The antibody Fv covers a helix and the acidic loop that follows it on a halobacterial protein of the phenylacetic acid degradation PaaB family. The structures and binding effects described here are all computed, not measured, and may be mistaken.

Target sequence: MKYEVFARINAGDELINVGNVDAENDRLAKVYAYRTFDEEDWDRLVVVRREHMVEATNVGNMPDTPGDAA

Starting design: VH: QVQLQESGPGLVKPSQTLSLTCSFSGFSFTSSGDWIGWIRQPSGKGLEWLAHIKSRGRTYYNPSLKSRLTISKDTSKNQVSLKITSVTAADTAVYFCAREGIRNPDDDDWGQGTLVTVSS VL: DIQMTQSTSSLSASVGDRVTITCRASQDIDGVISWYQQKPGKAVKLLIYYANHLRSGVPSRFSGSGSGTDYTLTISSLQQEDFATYFCLQIDIFTYTFGQGTKLEIK

Predicted structure:
């Protein structure tokens, strides 16, 4: 099961994607994320199951967003 | 072939500092994120985790013993060391060093252990 | 903190027996448990990780099972070389907690 890992260095910073880990469950994913991405003292580090991410591009028969036609 | 070997003083007097060294070979202890740590076992008793150090130097300690423990590494010598201050008879144990891989649970290797006796 | 309890400290068995060793966690650990074999004068050896995954090179007579708080290590047909002490280990993010151990002795 693949997890995306998000982290920030300081409170108030954006959470950014720092990479991914493979784990059988959420508990192991947290362990592996902290062990893998140990280059900084993270203020927050979060794991998200890739299966819980919803793809927003090319959603079915919805038309393209015209907002940037300026 | 992965190998870890502990070395220590054998006998230490109470109130002194116990120093242990783990020498290892057969794997790279670099930015891979592998952990090397120390576990001890008093005679006839269970295993007690003491400390870990990551290849990049971050350290983790058993909270009940943290004030007395220091783990460090010397990557150029392929060594990890542990110091335990103010020892008592309760610190008499076999001391093991062990490696644990970050991305492969099969990367788990222990030394054979070294006995340390704290006695007057 | 999570406590790991191996309620049986020693267990007698004969070669060929099916042996089951148990470990109970103080809370749900979601299968994050390993099993180790210890023989005197020898390096401690990992047998099972993630509750039921066999380490490479470990004989198939060893297996692990369980969920939630209750986990078991099973030896399907005990061999002479299996007389040892067996520990469970729970891994948290930064800490490690071992069970007390179960010594398996020849009958």
């Amino acid at each position: 099961m693949k997890y995306e890992v998000f982290a920030r260095i300081n409170a108030g910073d954006e959470l950014i994607n720092v990479g991914n880990v493979d784990a059988e469950n959420d508990r192991l994913a947290k362990v592996y994320a902290y062990r893998t991405f140990d280059e900084e003292d993270w203020d927050r580090l979060v794991v998200v199951r890739r299966e819980h991410m919803v793809e927003a591009t090319n959603v079915g028969n919805m038309p393209d967003t015209p907002g940037d036609a300026a | 072939q992965v190998q870890l070997q502990e070395s220590g003083p054998g006998l230490v007097k109470p109130s002194q500092t116990l120093s242990l060294t783990c020498s290892f070979s057969g794997f790279s202890f670099t930015s891979s994120g592998d952990w090397i740590g120390w576990i001890r076992q008093p005679s006839g008793k269970g295993l007690e985790w003491l400390a870990h150090i990551k290849s990049r130097g971050r350290t983790y300690y058993n909270p009940s013993l943290k004030s007395r423990l220091t783990i460090s590494k010397d990557t150029s010598k392929n060594q990890v060391s542990l110091k335990i201050t103010s020892v008592t008879a309760a610190d008499t144990a076999v001391y093991f060093c062990a490696r644990e891989g970050i991305r492969n649970p099969d990367d788990d290797d222990w030394g054979q252990g070294t006995l340390v006796t704290v006695s007057s | 903190d999570i406590q790991m309890t191996q309620s049986t400290s020693s267990l007698s068995a004969s070669v060929g027996d099916r042996v089951t060793i148990t470990c109970r966690a103080s809370q749900d650990i979601d299968g994050v448990i390993s099993w180790y074999q210890q023989k005197p004068g020898k390096a401690v050896k990992l047998l099972i990780y993630y509750a039921n995954h066999l380490r490479s090179g470990v004989p198939s007579r060893f297996s692990g099972s369980g969920s939630g708080t209750d986990y078991t290590l099973t030896i399907s047909s005990l061999q002479q070389e299996d007389f040892a002490t067996y520990f469970c280990l729970q891994i948290d993010i930064f800490t490690y907690t071992f069970g007390q151990g179960t010594k398996l002795e020849i009958k």

The helix presents R27, L28, V31, Y32, Y34, R35 and T36, a mix of hydrophobic, polar and basic side chains. E24 and N25 lie just before it, and F37, D38, E39, E40 and D41 follow. Numbering is sequential along each chain, not by an antibody scheme. Binder residues are labelled heavy or light, and unlabelled ones belong to the target. Each mutant is built on and compared with the template, the best design so far.

## Mutant 1

Predicted binding by heavy W35Y + heavy I102Q + light Y50L resembles that of the template, so the starting design stays. In CDR-H1, heavy Y35 lies against target R35 as the tryptophan did. In CDR-H3, heavy Q102 trades packing on R35 for a hydrogen bond to T36. Light L50, in CDR-L2, keeps L28 and touches E24 but lets go of Y32. These exchanges may cancel, or each may matter little.

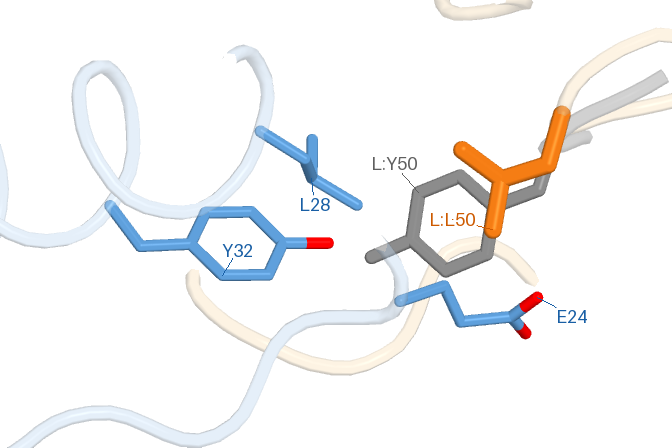
Light Y50L near target E24, L28 and Y32, with the old side chain gray, the new one orange and target residues blue. Each close-up shows one of several predicted models, with close polar atoms joined by dashes; the text goes by what most predictions agree on, which may be fewer bonds.

## Mutant 2

Light I93V comes out equivalent to the template in the prediction and is not kept. This CDR-L3 side chain still rests on target Y34, with V31 replacing K30 as its other partner, while light D92 loses its salt bridge to R27. Neither the extra methyl group nor that ion pair seems essential.

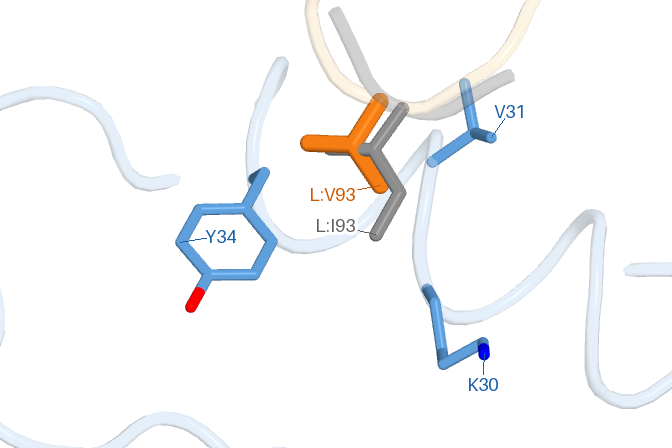
Light I93V with target K30, V31 and Y34.

## Mutant 3

Given heavy R56N + heavy R103Q, the model expects improved binding, and this becomes the template. In CDR-H2, heavy R56 lay against target E39, whereas the asparagine hydrogen-bonds to D38, as heavy Y60 now does too. In CDR-H3, heavy R103 only grazed T36, but the glutamine hydrogen-bonds to it and settles against V21 and Y32. Well-placed amides appear to serve better than loosely engaged arginines, though their shares cannot be separated.

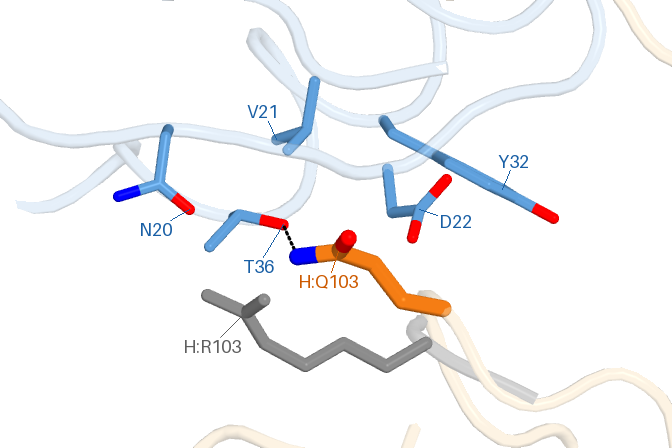
Heavy R103Q with target N20, V21, D22, Y32 and T36.

## Mutant 4

The predicted call for light H53T + light Q90R + light I93F is a loss. Light Q90 hydrogen-bonded to target R27, and the arginine puts a positive charge beside it instead, a plausible source of repulsion. Light T53 gives up a marginal contact with E24. Light F93 adds K30 to its contacts with V31 and Y34 and makes a backbone hydrogen bond to R35, yet this does not rescue the combination.

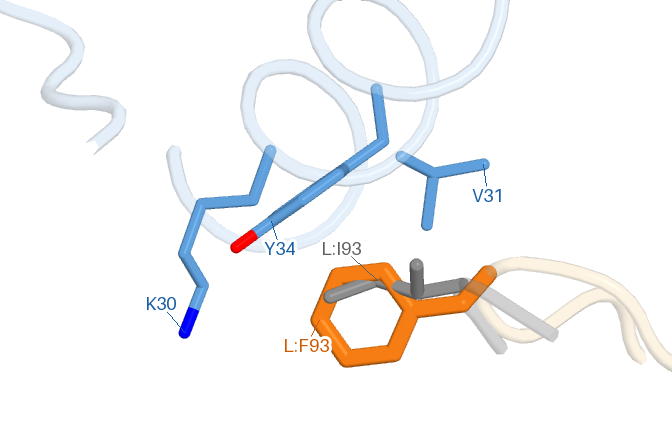
Light I93F with target K30, V31 and Y34.

## Mutant 5

Modelled binding by heavy S32R + heavy W35E + light I93E surpasses that of the template, and all three are carried forward. Heavy S32 had no stable contact, but the arginine reaches across target T36 and F37 to pair with E39. Heavy E35 replaces aromatic packing on target R35 with a salt bridge, while heavy E100 loses its own. Light E93 lies on V31 and Y34 as the isoleucine did. Charge matching in CDR-H1 is a likely explanation, though no substitution is isolated.

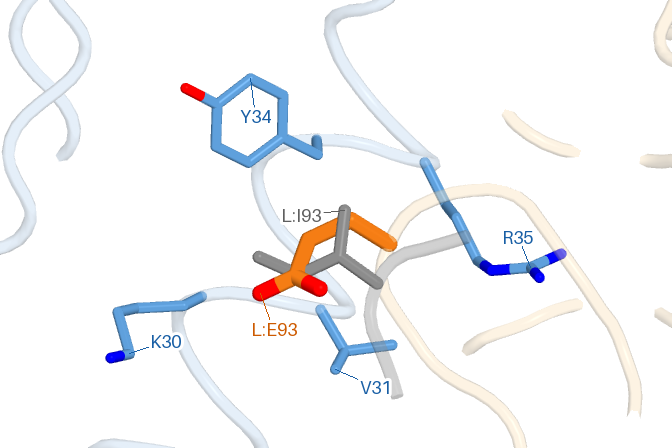
Light I93E with target K30, V31, Y34 and R35.

## Mutant 6

Against the template, light Y96D is predicted to bind better, and it is adopted. The CDR-L3 tyrosine leaned on target R35 and hydrogen-bonded to it, and the aspartate forms a salt bridge instead. With heavy E35, this gives R35 a carboxylate from each chain. Here the gain belongs to a single substitution, and it suggests that this arginine favors countercharge over an aromatic neighbor.

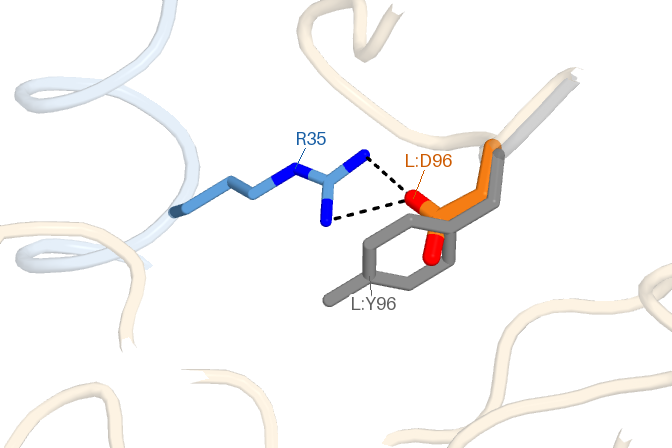
Light Y96D with target R35.

## Mutant 7

With light F94M, expected binding is greatly diminished. The CDR-L3 phenylalanine sat against target Y34, and the methionine touches Y34, R35 and D38, so the contacts alone do not explain the drop. Perhaps a rigid ring fits against the tyrosine, or supports its own loop, in a way a flexible chain cannot.

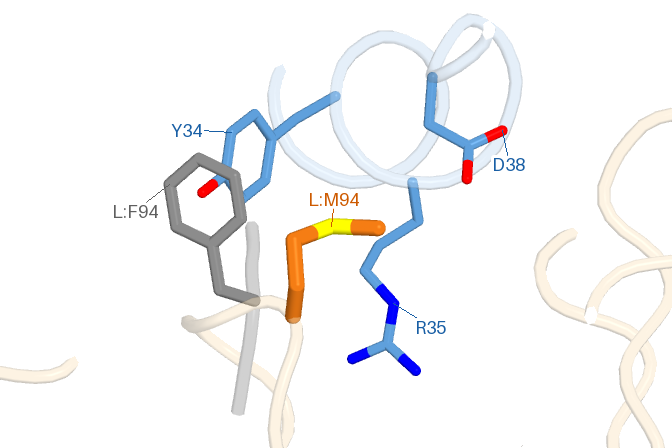
Light F94M with target Y34, R35 and D38.

## Mutant 8

The computed call for heavy G33Y + heavy D34L + heavy D106E is a gain, making this the template. Heavy G33 only brushed target R35 and T36, whereas the tyrosine packs against T36. Heavy positions 34 and 106 have no stable target contact before or after. Elsewhere, heavy Y60 closes onto D38, and light Y50 shifts its hydrogen bond from N25 to Y32. The new ring may fill empty space, but the other substitutions could help through loop shape.

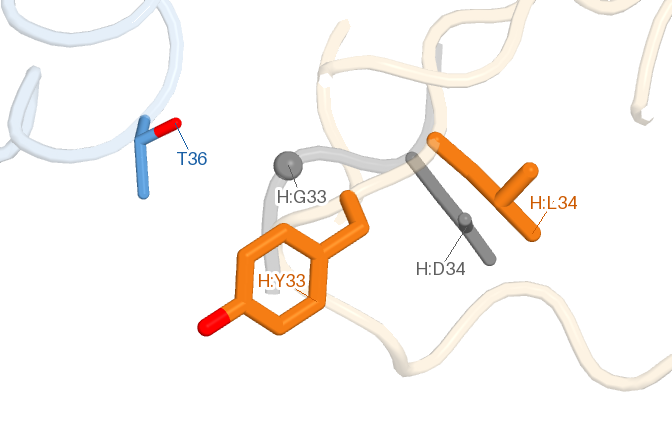
Heavy G33Y + heavy D34L with target T36, the old binder laid onto the new pose.

## Mutant 9

Predicted binding by heavy R58K + heavy I102A + light I29T trails far behind the template. Heavy K58 keeps the salt bridge to target D41 and the hold on D38, but loses the arginine's hydrogen bond to the E40 backbone. Heavy A102 stays on Y32, adding a backbone hydrogen bond, but no longer reaches R35. Light T29 keeps its backbone bond to R27 without the packing. Each side chain is smaller, and the losses probably accumulate.

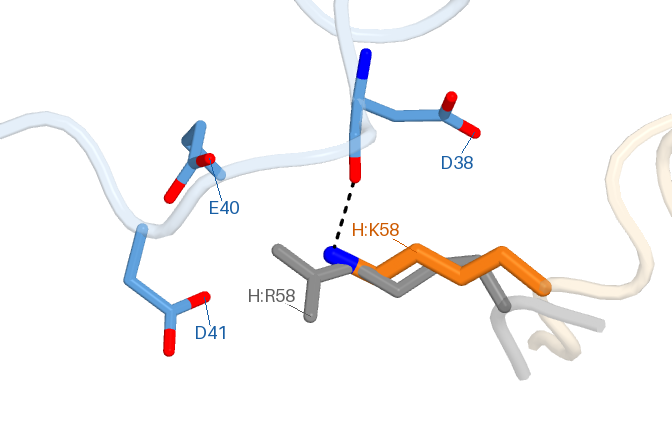
Heavy R58K with target D38, E40 and D41.

## Mutant 10

Heavy N56H + heavy Q103S + light D28W comes out much worse than the template in the model. Heavy H56 preserves the hydrogen bond to target D38 and adds packing on D38 and E39. Heavy S103 retains V21, Y32 and the D22 backbone but loses the bond to T36. Light W28 is as peripheral as the aspartate, though light I29 and light D30 lose packing on R27 and N25, respectively. These losses may contribute, but hardly explain so large a fall.

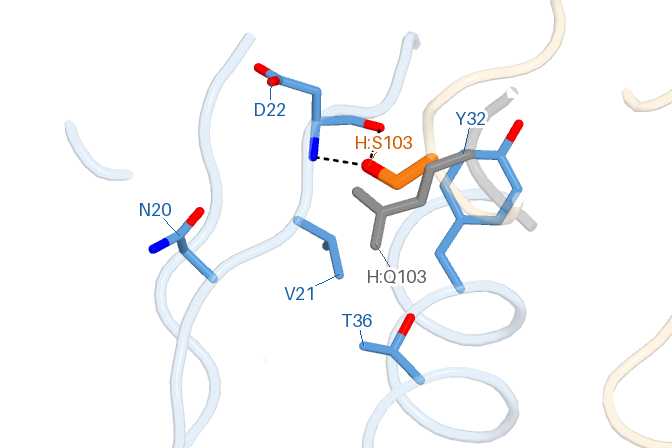
Heavy Q103S with target N20, V21, D22, Y32 and T36.

## Mutant 11

Given heavy Q103M + light Y50L + light D96Y, the model expects diminished binding. Heavy M103 still covers target V21 and Y32 but lacks the amide that bonded to T36 and the D22 backbone. Light L50 keeps only L28, releasing E24 and Y32. Light Y96 returns to packing and hydrogen bonding in place of the R35 salt bridge. That reverses the gain of mutant 6, so it probably accounts for part of the decline.

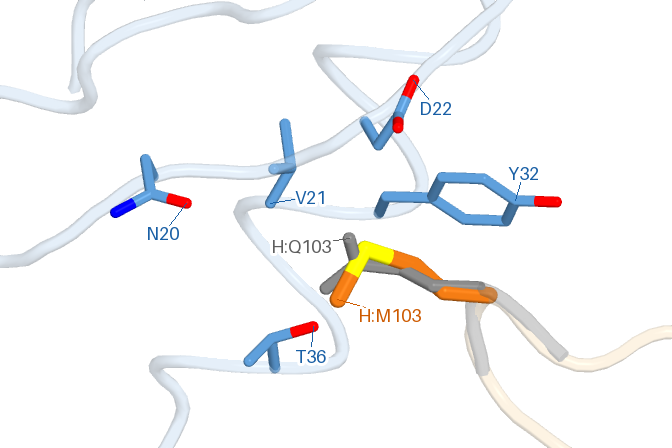
Heavy Q103M with target N20, V21, D22, Y32 and T36.

## Mutant 12

For heavy Y60I + light D92E, the predicted call is a loss. Heavy Y60 both packed against target D38 and hydrogen-bonded to it, and the isoleucine does neither. Light E92 keeps the backbone hydrogen bond to R35, although some CDR-L1 contacts with R27 slip. The missing tyrosine is the more direct explanation.

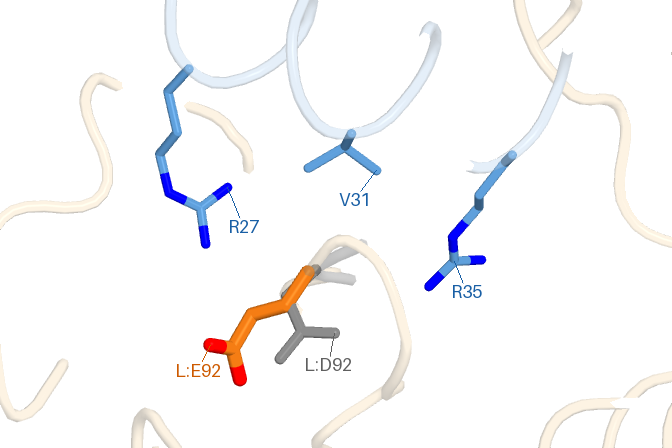
Light D92E with target R27, V31 and R35.

## Mutant 13

Modelled binding by heavy R32P + heavy E100S + light F94P falls far short of the template. No reliable bound arrangement emerges, so new contacts cannot be read. The substitutions remove the arginine paired with target E39, an acid at the edge of R35 and the ring against Y34. The prolines may also distort their loops.

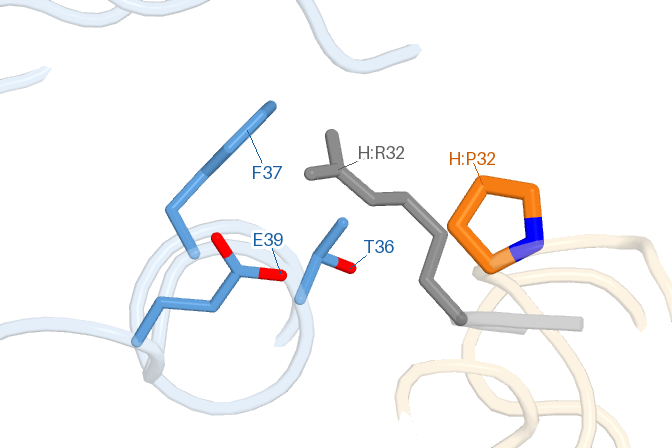
Heavy R32P with target T36, F37 and E39.

## Mutant 14

Relative to the template, heavy Y33L + heavy Q103I + light V32F is predicted to be much worse. Again the model cannot place the binder with confidence. In the template, heavy Y33 and heavy Q103 both meet target T36, and light V32 sits against R27 and L28. Losing the amide or crowding the helix with phenylalanine could be responsible, but this is conjecture.

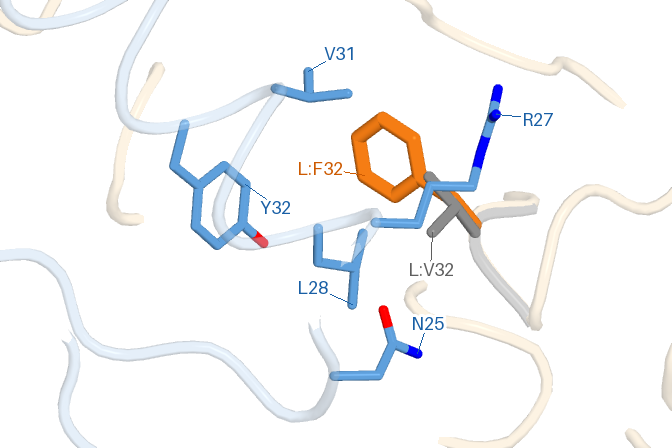
Light V32F with target N25, R27, L28, V31 and Y32.

## Mutant 15

With heavy N56R + light D30I, expected binding is diminished. The restored arginine leaves target D38 for a salt bridge with E39. Meanwhile, heavy K54 loses its salt bridge to D38 and heavy Y60 disengages from it. Light I30 keeps N25 but loses R27, and removes an acid near that arginine. Despite new polar contacts elsewhere, the result fits mutant 3 in suggesting that the network around D38 is worth more than another ion pair with E39.

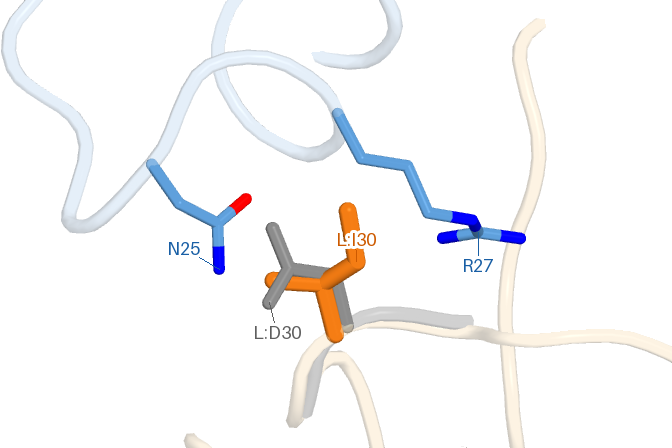
Light D30I with target N25 and R27.

## Mutant 16

The computed call for heavy Y60L + light F94L is a loss. Heavy L60, like the earlier isoleucine, fails to hold target D38. Light L94 leaves Y34 and only skims R35. Both changes agree with earlier hints that aliphatic side chains replace these rings poorly, although this pair cannot apportion the cost.

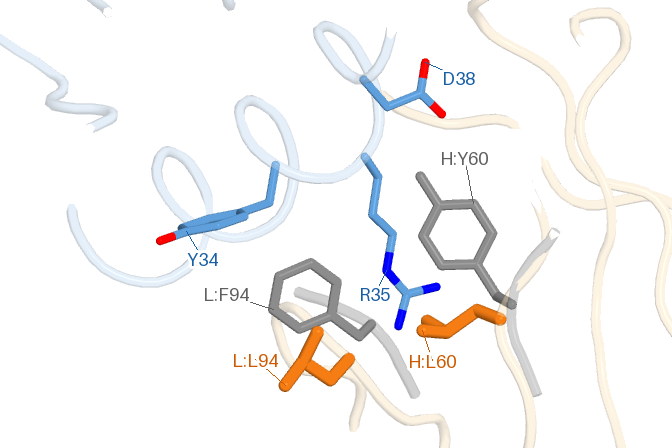
Heavy Y60L + light F94L with target Y34, R35 and D38.

## Mutant 17

Predicted binding by light Y50E resembles that of the template, which is retained. The glutamate keeps the tyrosine's contact with target L28 and its hydrogen bond to Y32, but loses ring packing and brings a like charge near E24. The position seems tolerant, consistent with the leucine in mutant 1.

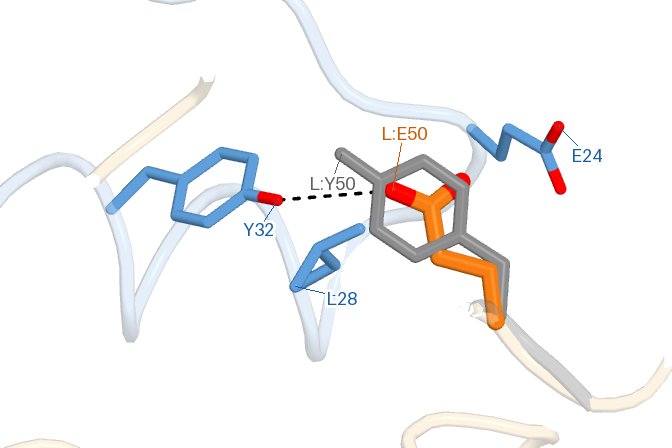
Light Y50E with target E24, L28 and Y32.

## The resulting design

The best design is mutant 8, which carries heavy S32R + G33Y + D34L + W35E + R56N + R103Q + D106E and light I93E + Y96D. It is predicted to bind far better than the starting design, with a confidently modelled interface.

Final design: VH: QVQLQESGPGLVKPSQTLSLTCSFSGFSFTSRYLEIGWIRQPSGKGLEWLAHIKSNGRTYYNPSLKSRLTISKDTSKNQVSLKITSVTAADTAVYFCAREGIQNPEDDDWGQGTLVTVSS VL: DIQMTQSTSSLSASVGDRVTITCRASQDIDGVISWYQQKPGKAVKLLIYYANHLRSGVPSRFSGSGSGTDYTLTISSLQQEDFATYFCLQIDEFTDTFGQGTKLEIK

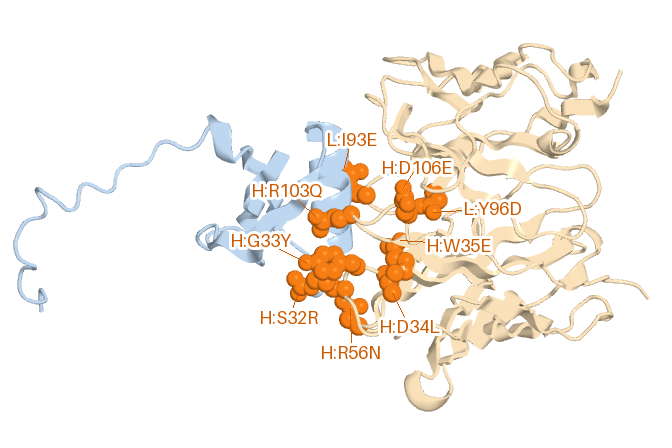
The final complex, with the target pale blue, the binder pale orange and side chains that differ from the start as orange spheres.

## What the target wants

The predictions favor carboxylates around target R35, at light 96 and probably heavy 35. On the acidic loop they favor basic side chains and hydrogen-bond donors: heavy K54, N56 and Y60 around D38, heavy R58 reaching D41 and the loop backbone, and heavy R32 pairing with E39. Along the helix they favor phenylalanine at light 94 against Y34, tyrosine at heavy 33 against T36, and glutamine at heavy 103 linking T36 to the D22 backbone. Heavy I102 and light I29 and V32 supply hydrophobic packing. Light 50 and 93 appear more forgiving.

The predictions argue against replacing the rings at light 94 or heavy 60, restoring arginine at heavy 56, placing positive charge at light 90 beside R27, shrinking packed side chains, and putting prolines into contact loops. Only the preferences at light 94 and 96 rest on single substitutions that changed predicted binding. The rest are inferred from combinations and modelled contacts.